Interviewer: The target is a DUF424 domain-containing protein from Methanomicrobiales, with this sequence: MLLRIHRSAENREVVGICDRELVGKTLNEGPVSISITSAFFGDTPASEEEIRRALDTSDNITMFGERCITLAIEHGAIDRESCKFVEGIPYATIIRL

The starting design is an 88-residue minibinder: SNYNTYMLLLEVRSKDGRIIFLLVNIKPLEEDVDEEEFAKIVEEFKKRAEEIAEEYGAEEAAEKLREAAQELQRELPGYRVRFFVLVD

Backbone model:
């Protein structure tokens, strides 16, 4: 799984998390328009512990893939019912105030 | 009620060659939305964002993209718009 933490001008953390095998896909179906790139999602493997910490602390999280979505559900960050699909790939967003 | 949140992630390159990410999340506040008008507004926004990125260096482009995203929020009163502009 890949993780990259960005910092906005408002000093908020914006995070991309995805399953590594999804890098290089372009997804353009329904409410989703995204290219999954290492620039946004990262290029080095992240530990499950690092991902759990980001799930607890970050203001905006964008996630793609069965593995990262399963981890987020197990952690209690999202529920299965809030998960969406694009081209058969599960995804979710977390937005905190 | 939990309505579908629309997600747009644009990765654009400014005139000075830096990457800018524009992440927009748009949540309908009601079930009764005009999807055709919404799609038109979003497509016009995407085109404007790409034009801004090509015309300016990264810092000025980022500022103008924030202004464009704020305008998008005003064009979509039945929606909640959240956005982030990130310069890599």
């Amino acid at each position: 799984m890949l993780l990259r933490i960005h910092r906005s001008a408002e000093n908020r953390e914006v995070v991309g998390i995805c399953d590594r095998e999804l890098v290089g896909k372009t997804l353009n179906e329904g409410p989703v328009s995204i290219s999954i790139t290492s620039a946004f999602f990262g290029d080095t493997p992240a530990s499950e512990e690092e991902i759990r910490r980001a799930l607890d602390t970050s203001d905006n999280i964008t996630m793609f893939g069965e593995r990262c979505i399963t981890l987020a559900i197990e952690h209690g960050a999202i529920d299965r019912e809030s998960c969406k699909f694009v081209e058969g790939i599960p995804y979710a967003t977390i937005i905190r105030l | 009620s939990n309505y579908n949140t629309y997600m747009l992630l644009l990765e654009v390159r400014s005139k000075d060659g830096r990457i800018i990410f524009l992440l927009v999340n748009i949540k309908p506040l009601e079930e009764d939305v005009d999807e055709e008008e919404f799609a038109k507004i979003v497509e016009e926004f995407k085109k404007r964002a790409e034009e801004i990125a090509e015309e300016y260096g990264a810092e000025e482009a980022a500022e103008k993209l924030r202004e464009a995203a704020q305008e998008l929020q005003r064009e979509l009163p039945g929606y909640r718009v959240r956005f982030f502009v990130l310069v890599d």

What does the site look like?

Designer: It is mostly sheet. The binder's first strand pairs with a target edge around Ser33, while its other strands cover target Val14, Phe40 and Ile95. All structures and outcomes here are predictions, with no measured affinities behind them.

Interviewer: What happens with binder tyrosines in place of Leu8 and Phe21, and valine in place of Leu23?

Designer: The predicted effect is strongly negative. Phe21 originally rests against target His6, Ala39 and Phe40, but this variant cannot be placed reliably, so contacts cannot identify the culprit.

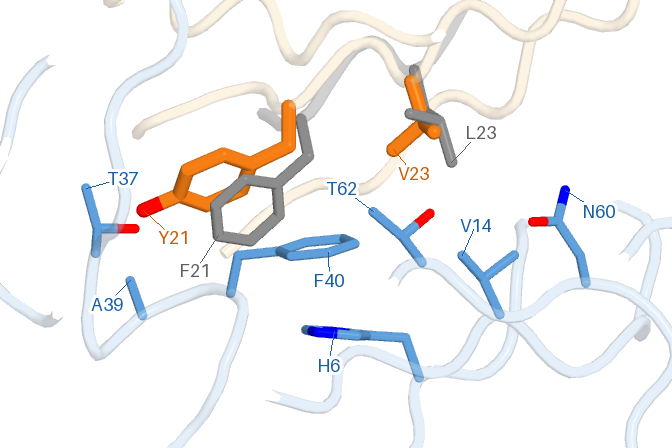
Tyrosine in place of Phe21 and valine in place of Leu23 near target Val14 and Phe40, with old side chains gray, new ones orange and target residues blue. These views use one predicted model apiece and draw its polar contacts as dashes; only those that persist from model to model count as bonds in the text.

Interviewer: And leucine in place of Phe21, with tyrosines in place of Phe84 and Leu86?

Designer: That comes out far behind in the prediction, again without a dependable pose. Binder Phe84 and Leu86 both cover target Val14, where larger, more polar side chains may fit poorly.

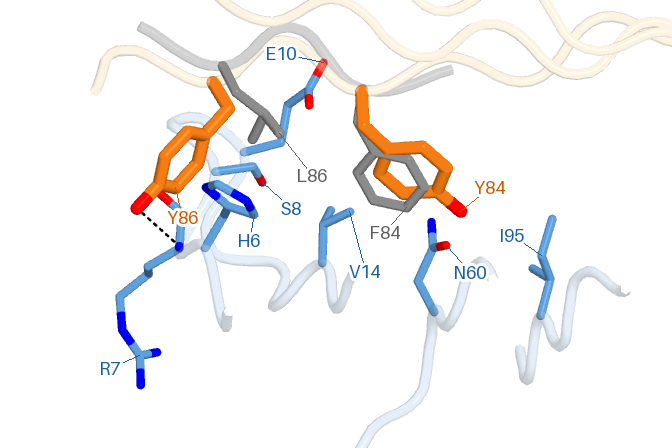
Tyrosines in place of Phe84 and Leu86, near target His6, Val14 and Asn60.

Interviewer: What about leucine in place of Met7, tyrosine in place of binder Ala39 and lysine in place of Glu43?

Designer: Together they are expected to help, and this becomes the working design. Leu7 keeps methionine's contacts with target Thr62 and Phe64, trading Tyr91, Thr93 and backbone hydrogen bonds for Ile34. Binder Tyr39 newly reaches target Pro31, and binder Arg82 meets target Leu97. Position 43 stays off the interface. No substitution earns the credit alone.

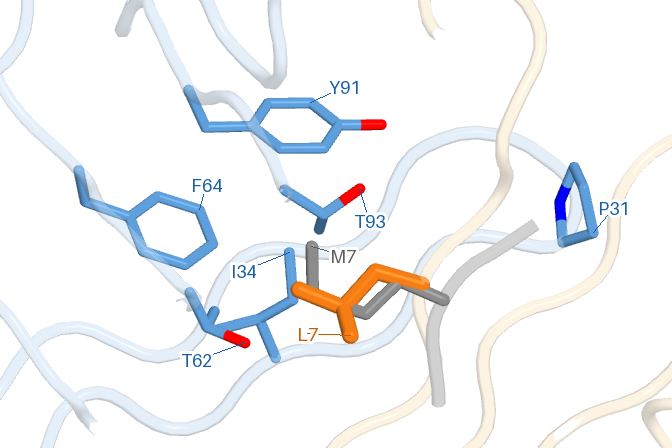
Leucine in place of Met7, among target Ile34, Thr62 and Phe64.

Interviewer: Next, valine in place of Asn25 and glutamate in place of Val87?

Designer: The modelled interaction gets weaker. Valine still touches target Ile95 but cannot make asparagine's hydrogen bond to target Asn60. Position 87 makes no lasting target contact, so its new charge might act through the binder's fold.

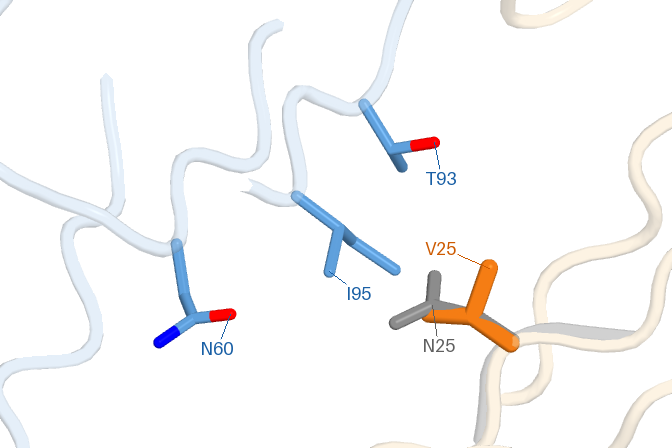
Valine in place of Asn25, beside target Asn60 and Ile95.

Interviewer: How about glutamine in place of Asn25 and lysine in place of Tyr39?

Designer: They are predicted to be very damaging. Gln25 loses the bond to target Asn60, and Lys39 gives up target Pro31. The binder's first strand also loses target Thr62 and Phe41, suggesting a wider loosening.

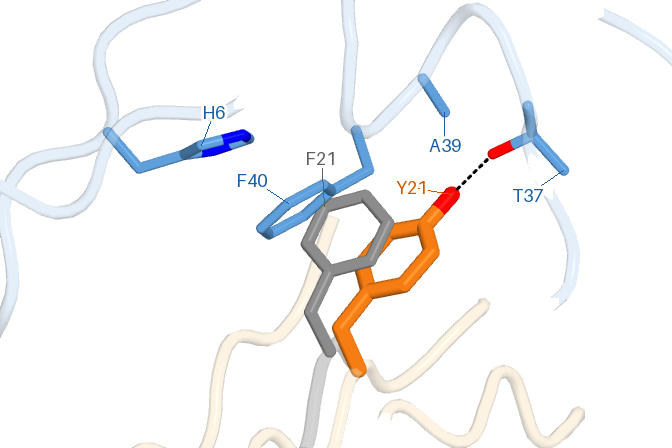
Tyrosine in place of Phe21, near target His6, Ala39 and Phe40.

Interviewer: One variant precedes that glutamine and lysine pair, from the same working design: tyrosine in place of Phe21 with leucine in place of Tyr39. How does it fare?

Designer: It is expected to hurt badly, and no reliable pose emerges. It alters the rings facing target Phe40 and Pro31 at once, so their effects cannot be separated.

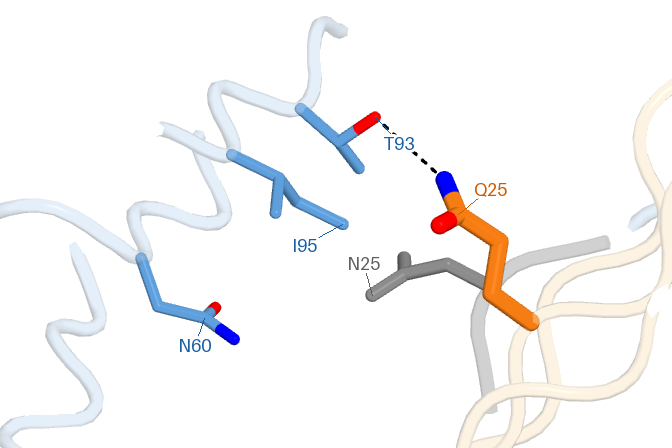
Glutamine in place of Asn25, beside target Asn60 and Ile95.

Interviewer: And tyrosine in place of Phe21 with leucine in place of Phe38?

Designer: The predicted effect is negative. Leu38 gains target Pro31, but Tyr21 loses target His6, and binder Glu11 loses its hydrogen bond to target Thr37. Every Tyr21 variant so far falls behind, so the hydroxyl may suit this largely nonpolar patch poorly.

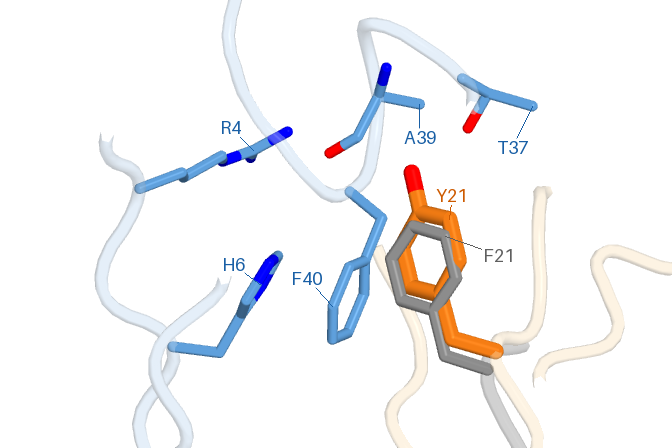
Tyrosine in place of Phe21, near target His6, Thr37 and Phe40.

Interviewer: What of aspartate in place of Asn2, glutamate in place of Leu23 and valine in place of Leu86?

Designer: This comes out behind in the prediction. Position 2 remains marginal, and Val86 keeps leucine's partners. Glu23 gains hydrogen bonds to target Asn60 and Thr62, which leucine only grazes, but these may not repay stripping water from a charge.

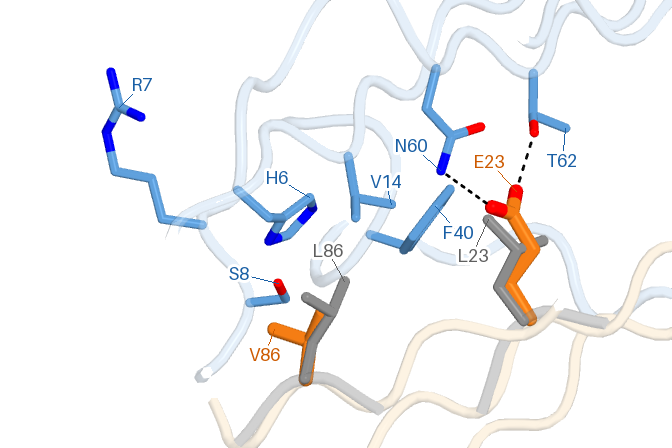
Valine in place of Leu86 and glutamate in place of Leu23, near target Val14, Asn60 and Thr62.

Interviewer: Suppose we put methionine in place of Leu7 and lysine in place of Glu63?

Designer: That is expected to hurt. Met7 adds target Thr93 to leucine's contacts, while binder Asn25 loses its bond to target Asn60. Position 63 stays off the interface.

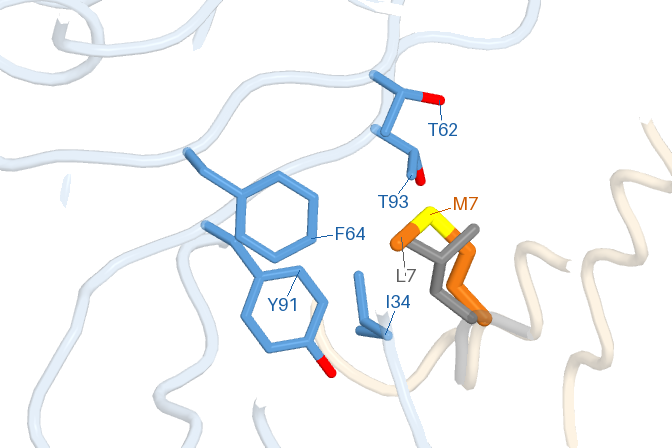
Methionine in place of Leu7, among target Ile34, Phe64 and Thr93.

Interviewer: And methionines in place of both Leu7 and Leu10?

Designer: Again the modelled interaction gets weaker. Met7 loses target Ile34, and position 10 has no steady partner. Both results suggest that branched leucine fits position 7 better than flexible methionine.

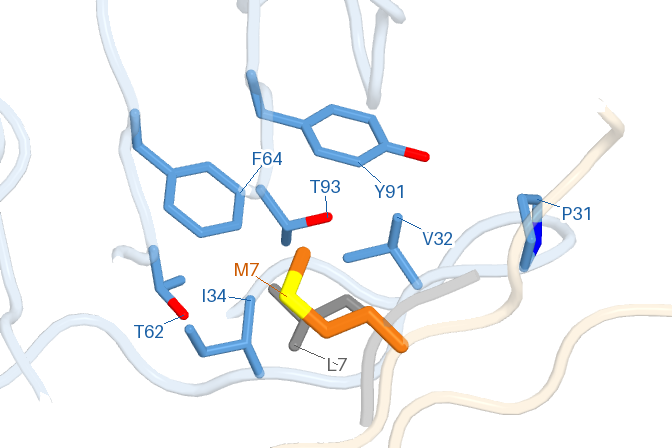
Methionine in place of Leu7, near target Ile34, Thr62 and Phe64.

Interviewer: What about alanine in place of Thr5 and threonine in place of Leu86?

Designer: The pair is predicted to be damaging. Position 5 only brushes the target either way. Thr86 keeps target His6, Ser8 and Val14 and adds Arg7, but a small polar side chain may cover that valine less well.

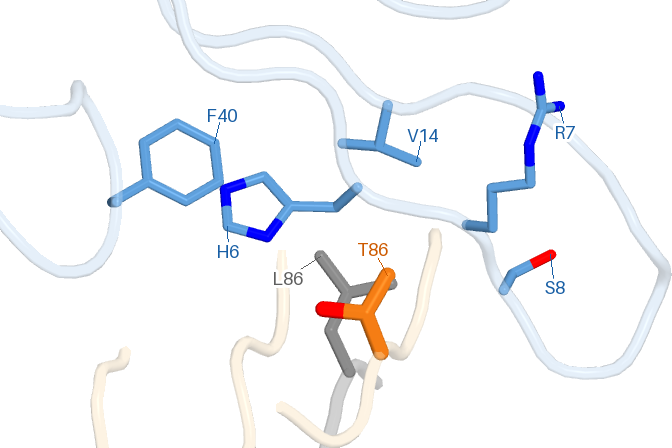
Threonine in place of Leu86, near target His6, Arg7, Ser8 and Val14.

Interviewer: Then glutamine in place of Asn2 and asparagine in place of Leu8?

Designer: The modelled interaction gets much weaker. Gln2 gains target Ile78, and Asn8 skims target Pro31 through Ser33, which hardly explains the drop. Asparagine is a poor strand former and may unsettle the binder's pairing strand.

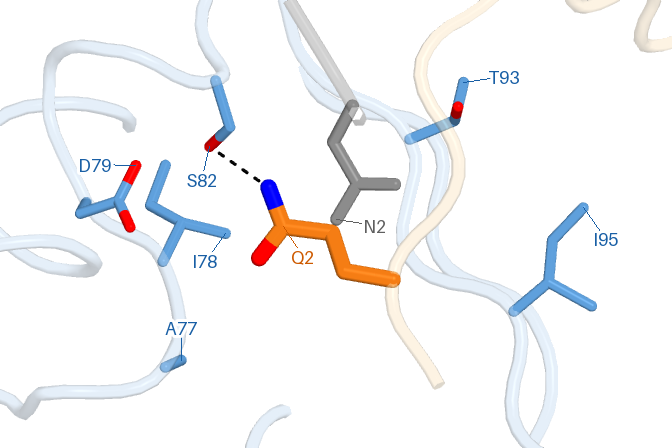
Glutamine in place of Asn2 near target Ile78 and Ser82, with the old binder laid onto the new pose.

Interviewer: How about glutamine in place of Asn4, valine in place of Leu7 and tryptophan in place of Asp88?

Designer: They come out far behind in the prediction. The shorter Val7 trades target Ile34, Thr62 and Phe64 for Tyr91. Trp88 lies against target Arg4 and Ala39 but forfeits aspartate's salt bridge to that arginine. Either loss could matter, while position 4 remains peripheral.

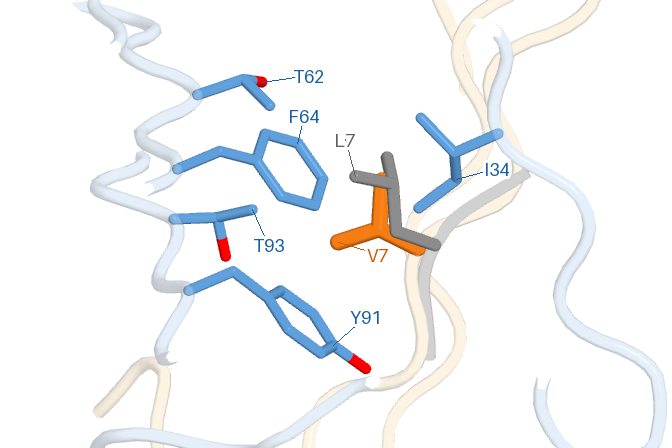
Valine in place of Leu7, near target Ile34, Phe64 and Tyr91.

Interviewer: And leucine in place of Phe38 with arginine in place of Gln70?

Designer: The predicted effect is positive, and both enter the working design. Leu38 reaches target Pro31, unlike phenylalanine, while position 70 stays off the interface. Binder Tyr6 gains target Val32, and binder Leu9 adds a backbone hydrogen bond to target Ser35, suggesting better strand pairing. Binder Asn25 loses its bond to target Asn60, so that bond looks dispensable.

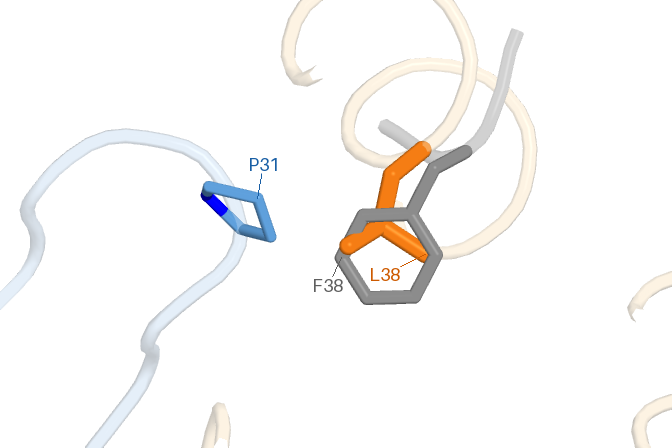
Leucine in place of Phe38, beside target Pro31.

Interviewer: What of phenylalanine in place of Leu7 and glutamine in place of Arg82?

Designer: They are predicted to be tolerated, with essentially no change, so the working design stays. Phe7 adds target Thr62 to leucine's contacts, and Gln82 settles more closely against target Ile95. Position 7 apparently has room for a ring.

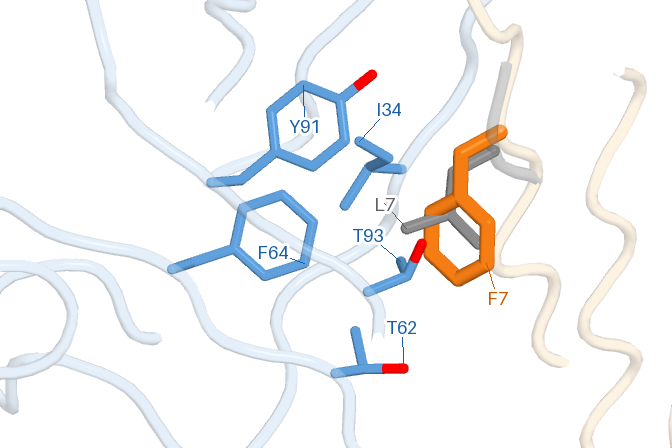
Phenylalanine in place of Leu7, among target Ile34, Thr62, Phe64 and Tyr91.

Interviewer: Next, lysine in place of Glu30 and tryptophan in place of Phe84?

Designer: The modelled interaction gets stronger, and both carry forward. Trp84 keeps target Val14 and Asn60 and extends to Ile95. With position 30 off the interface, the broader ring is the likelier cause, though it is not isolated.

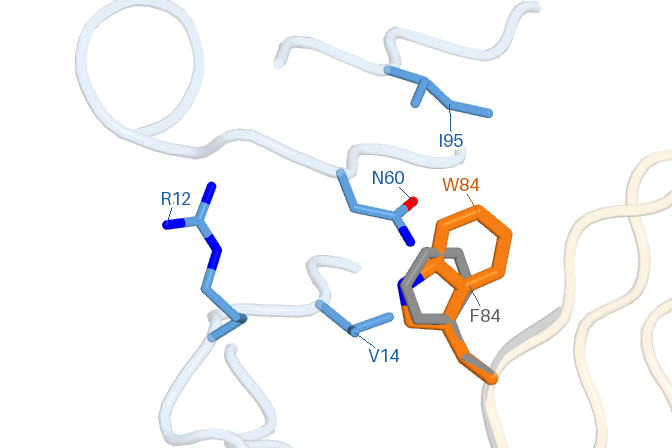
Tryptophan in place of Phe84, near target Val14, Asn60 and Ile95.

Interviewer: And glutamate in place of Leu8, with glutamines in place of Tyr39 and Leu86?

Designer: These are expected to hurt severely, leaving no trustworthy pose. The original residues lie against target Ser33, Pro31 and Val14, respectively, and polar replacements probably sacrifice too much nonpolar contact.

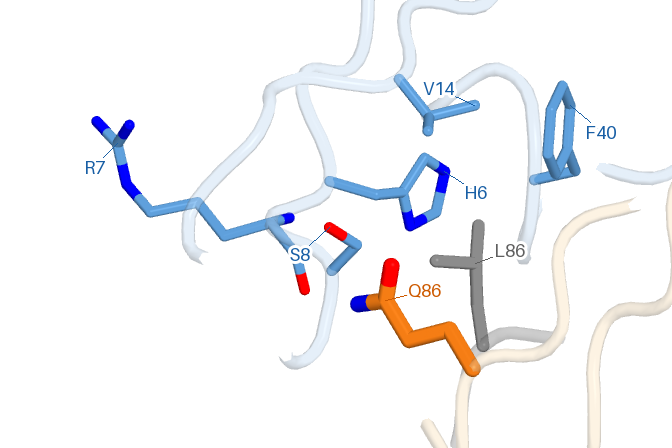
Glutamine in place of Leu86 near target His6 and Val14, with the variant laid onto the earlier design's pose.

Interviewer: What about leucine in place of Phe21 and isoleucine in place of Asn25?

Designer: That comes out ahead in the prediction, and both are kept. Leu21 releases target His6 but holds Ala39 and Phe40. Ile25 adds target Thr93 alongside Ile95, plausibly suiting a nonpolar, strand-friendly residue. Binder Ile19 and Leu86 also gain target Ala39 and Phe40, respectively. Leu21's earlier poor showing may therefore reflect the accompanying tyrosines.

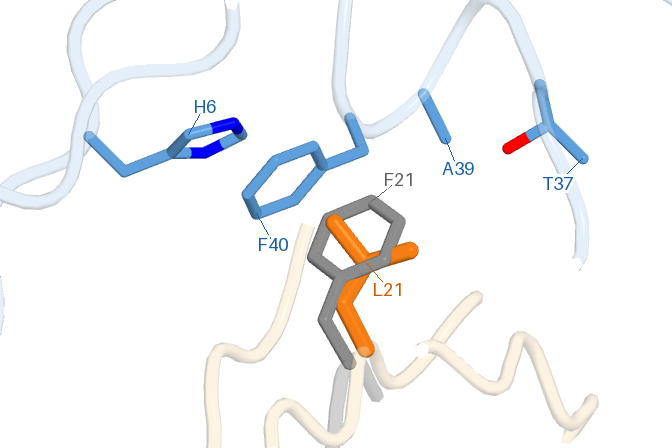
Leucine in place of Phe21, near target His6, Ala39 and Phe40.

Interviewer: Which design is best overall?

Designer: This last one, predicted to be far ahead of the start, with a confidently modelled interface: SNYNTYLLLLEVRSKDGRIILLLVIIKPLKEDVDEEELYKIVKEFKKRAEEIAEEYGAEEAAEKLREAARELQRELPGYRVRFWVLVD

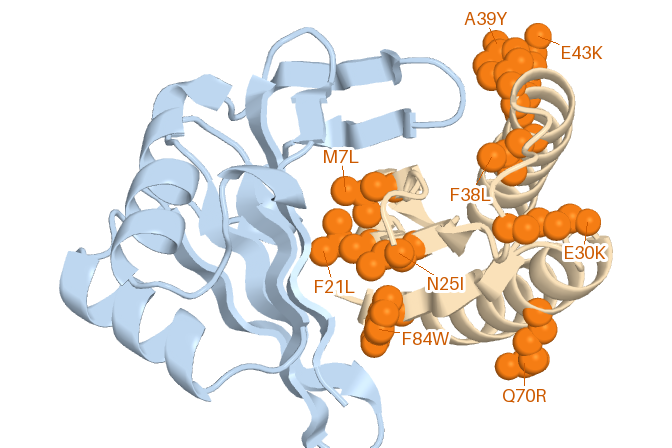
The final complex, with the target pale blue, the binder pale orange and side chains that differ from the start as orange spheres.

Interviewer: So what does this target want from a binder?

Designer: The predictions favor a strand pairing with target Ser33 and Ser35 through binder positions 7 and 9. Leucine or phenylalanine at 7 covers target Ile34 and Phe64, while leucines at 9 and 21 cover target Phe40. Binder Leu38 and Tyr39 meet target Pro31, and binder Ile25, Trp84 and Leu86 spread nonpolar surface from target Ile95 to Val14. Around them, binder Glu11, Lys46 and Asp88 make polar links to target Thr37, Ser33 and Arg4, respectively.

They disfavor tyrosine at binder position 21, valine or methionine at 7, polar residues at 8 and 86, a charge at 23, and losing Tyr39. Because the substitutions come in groups, each preference remains an inference.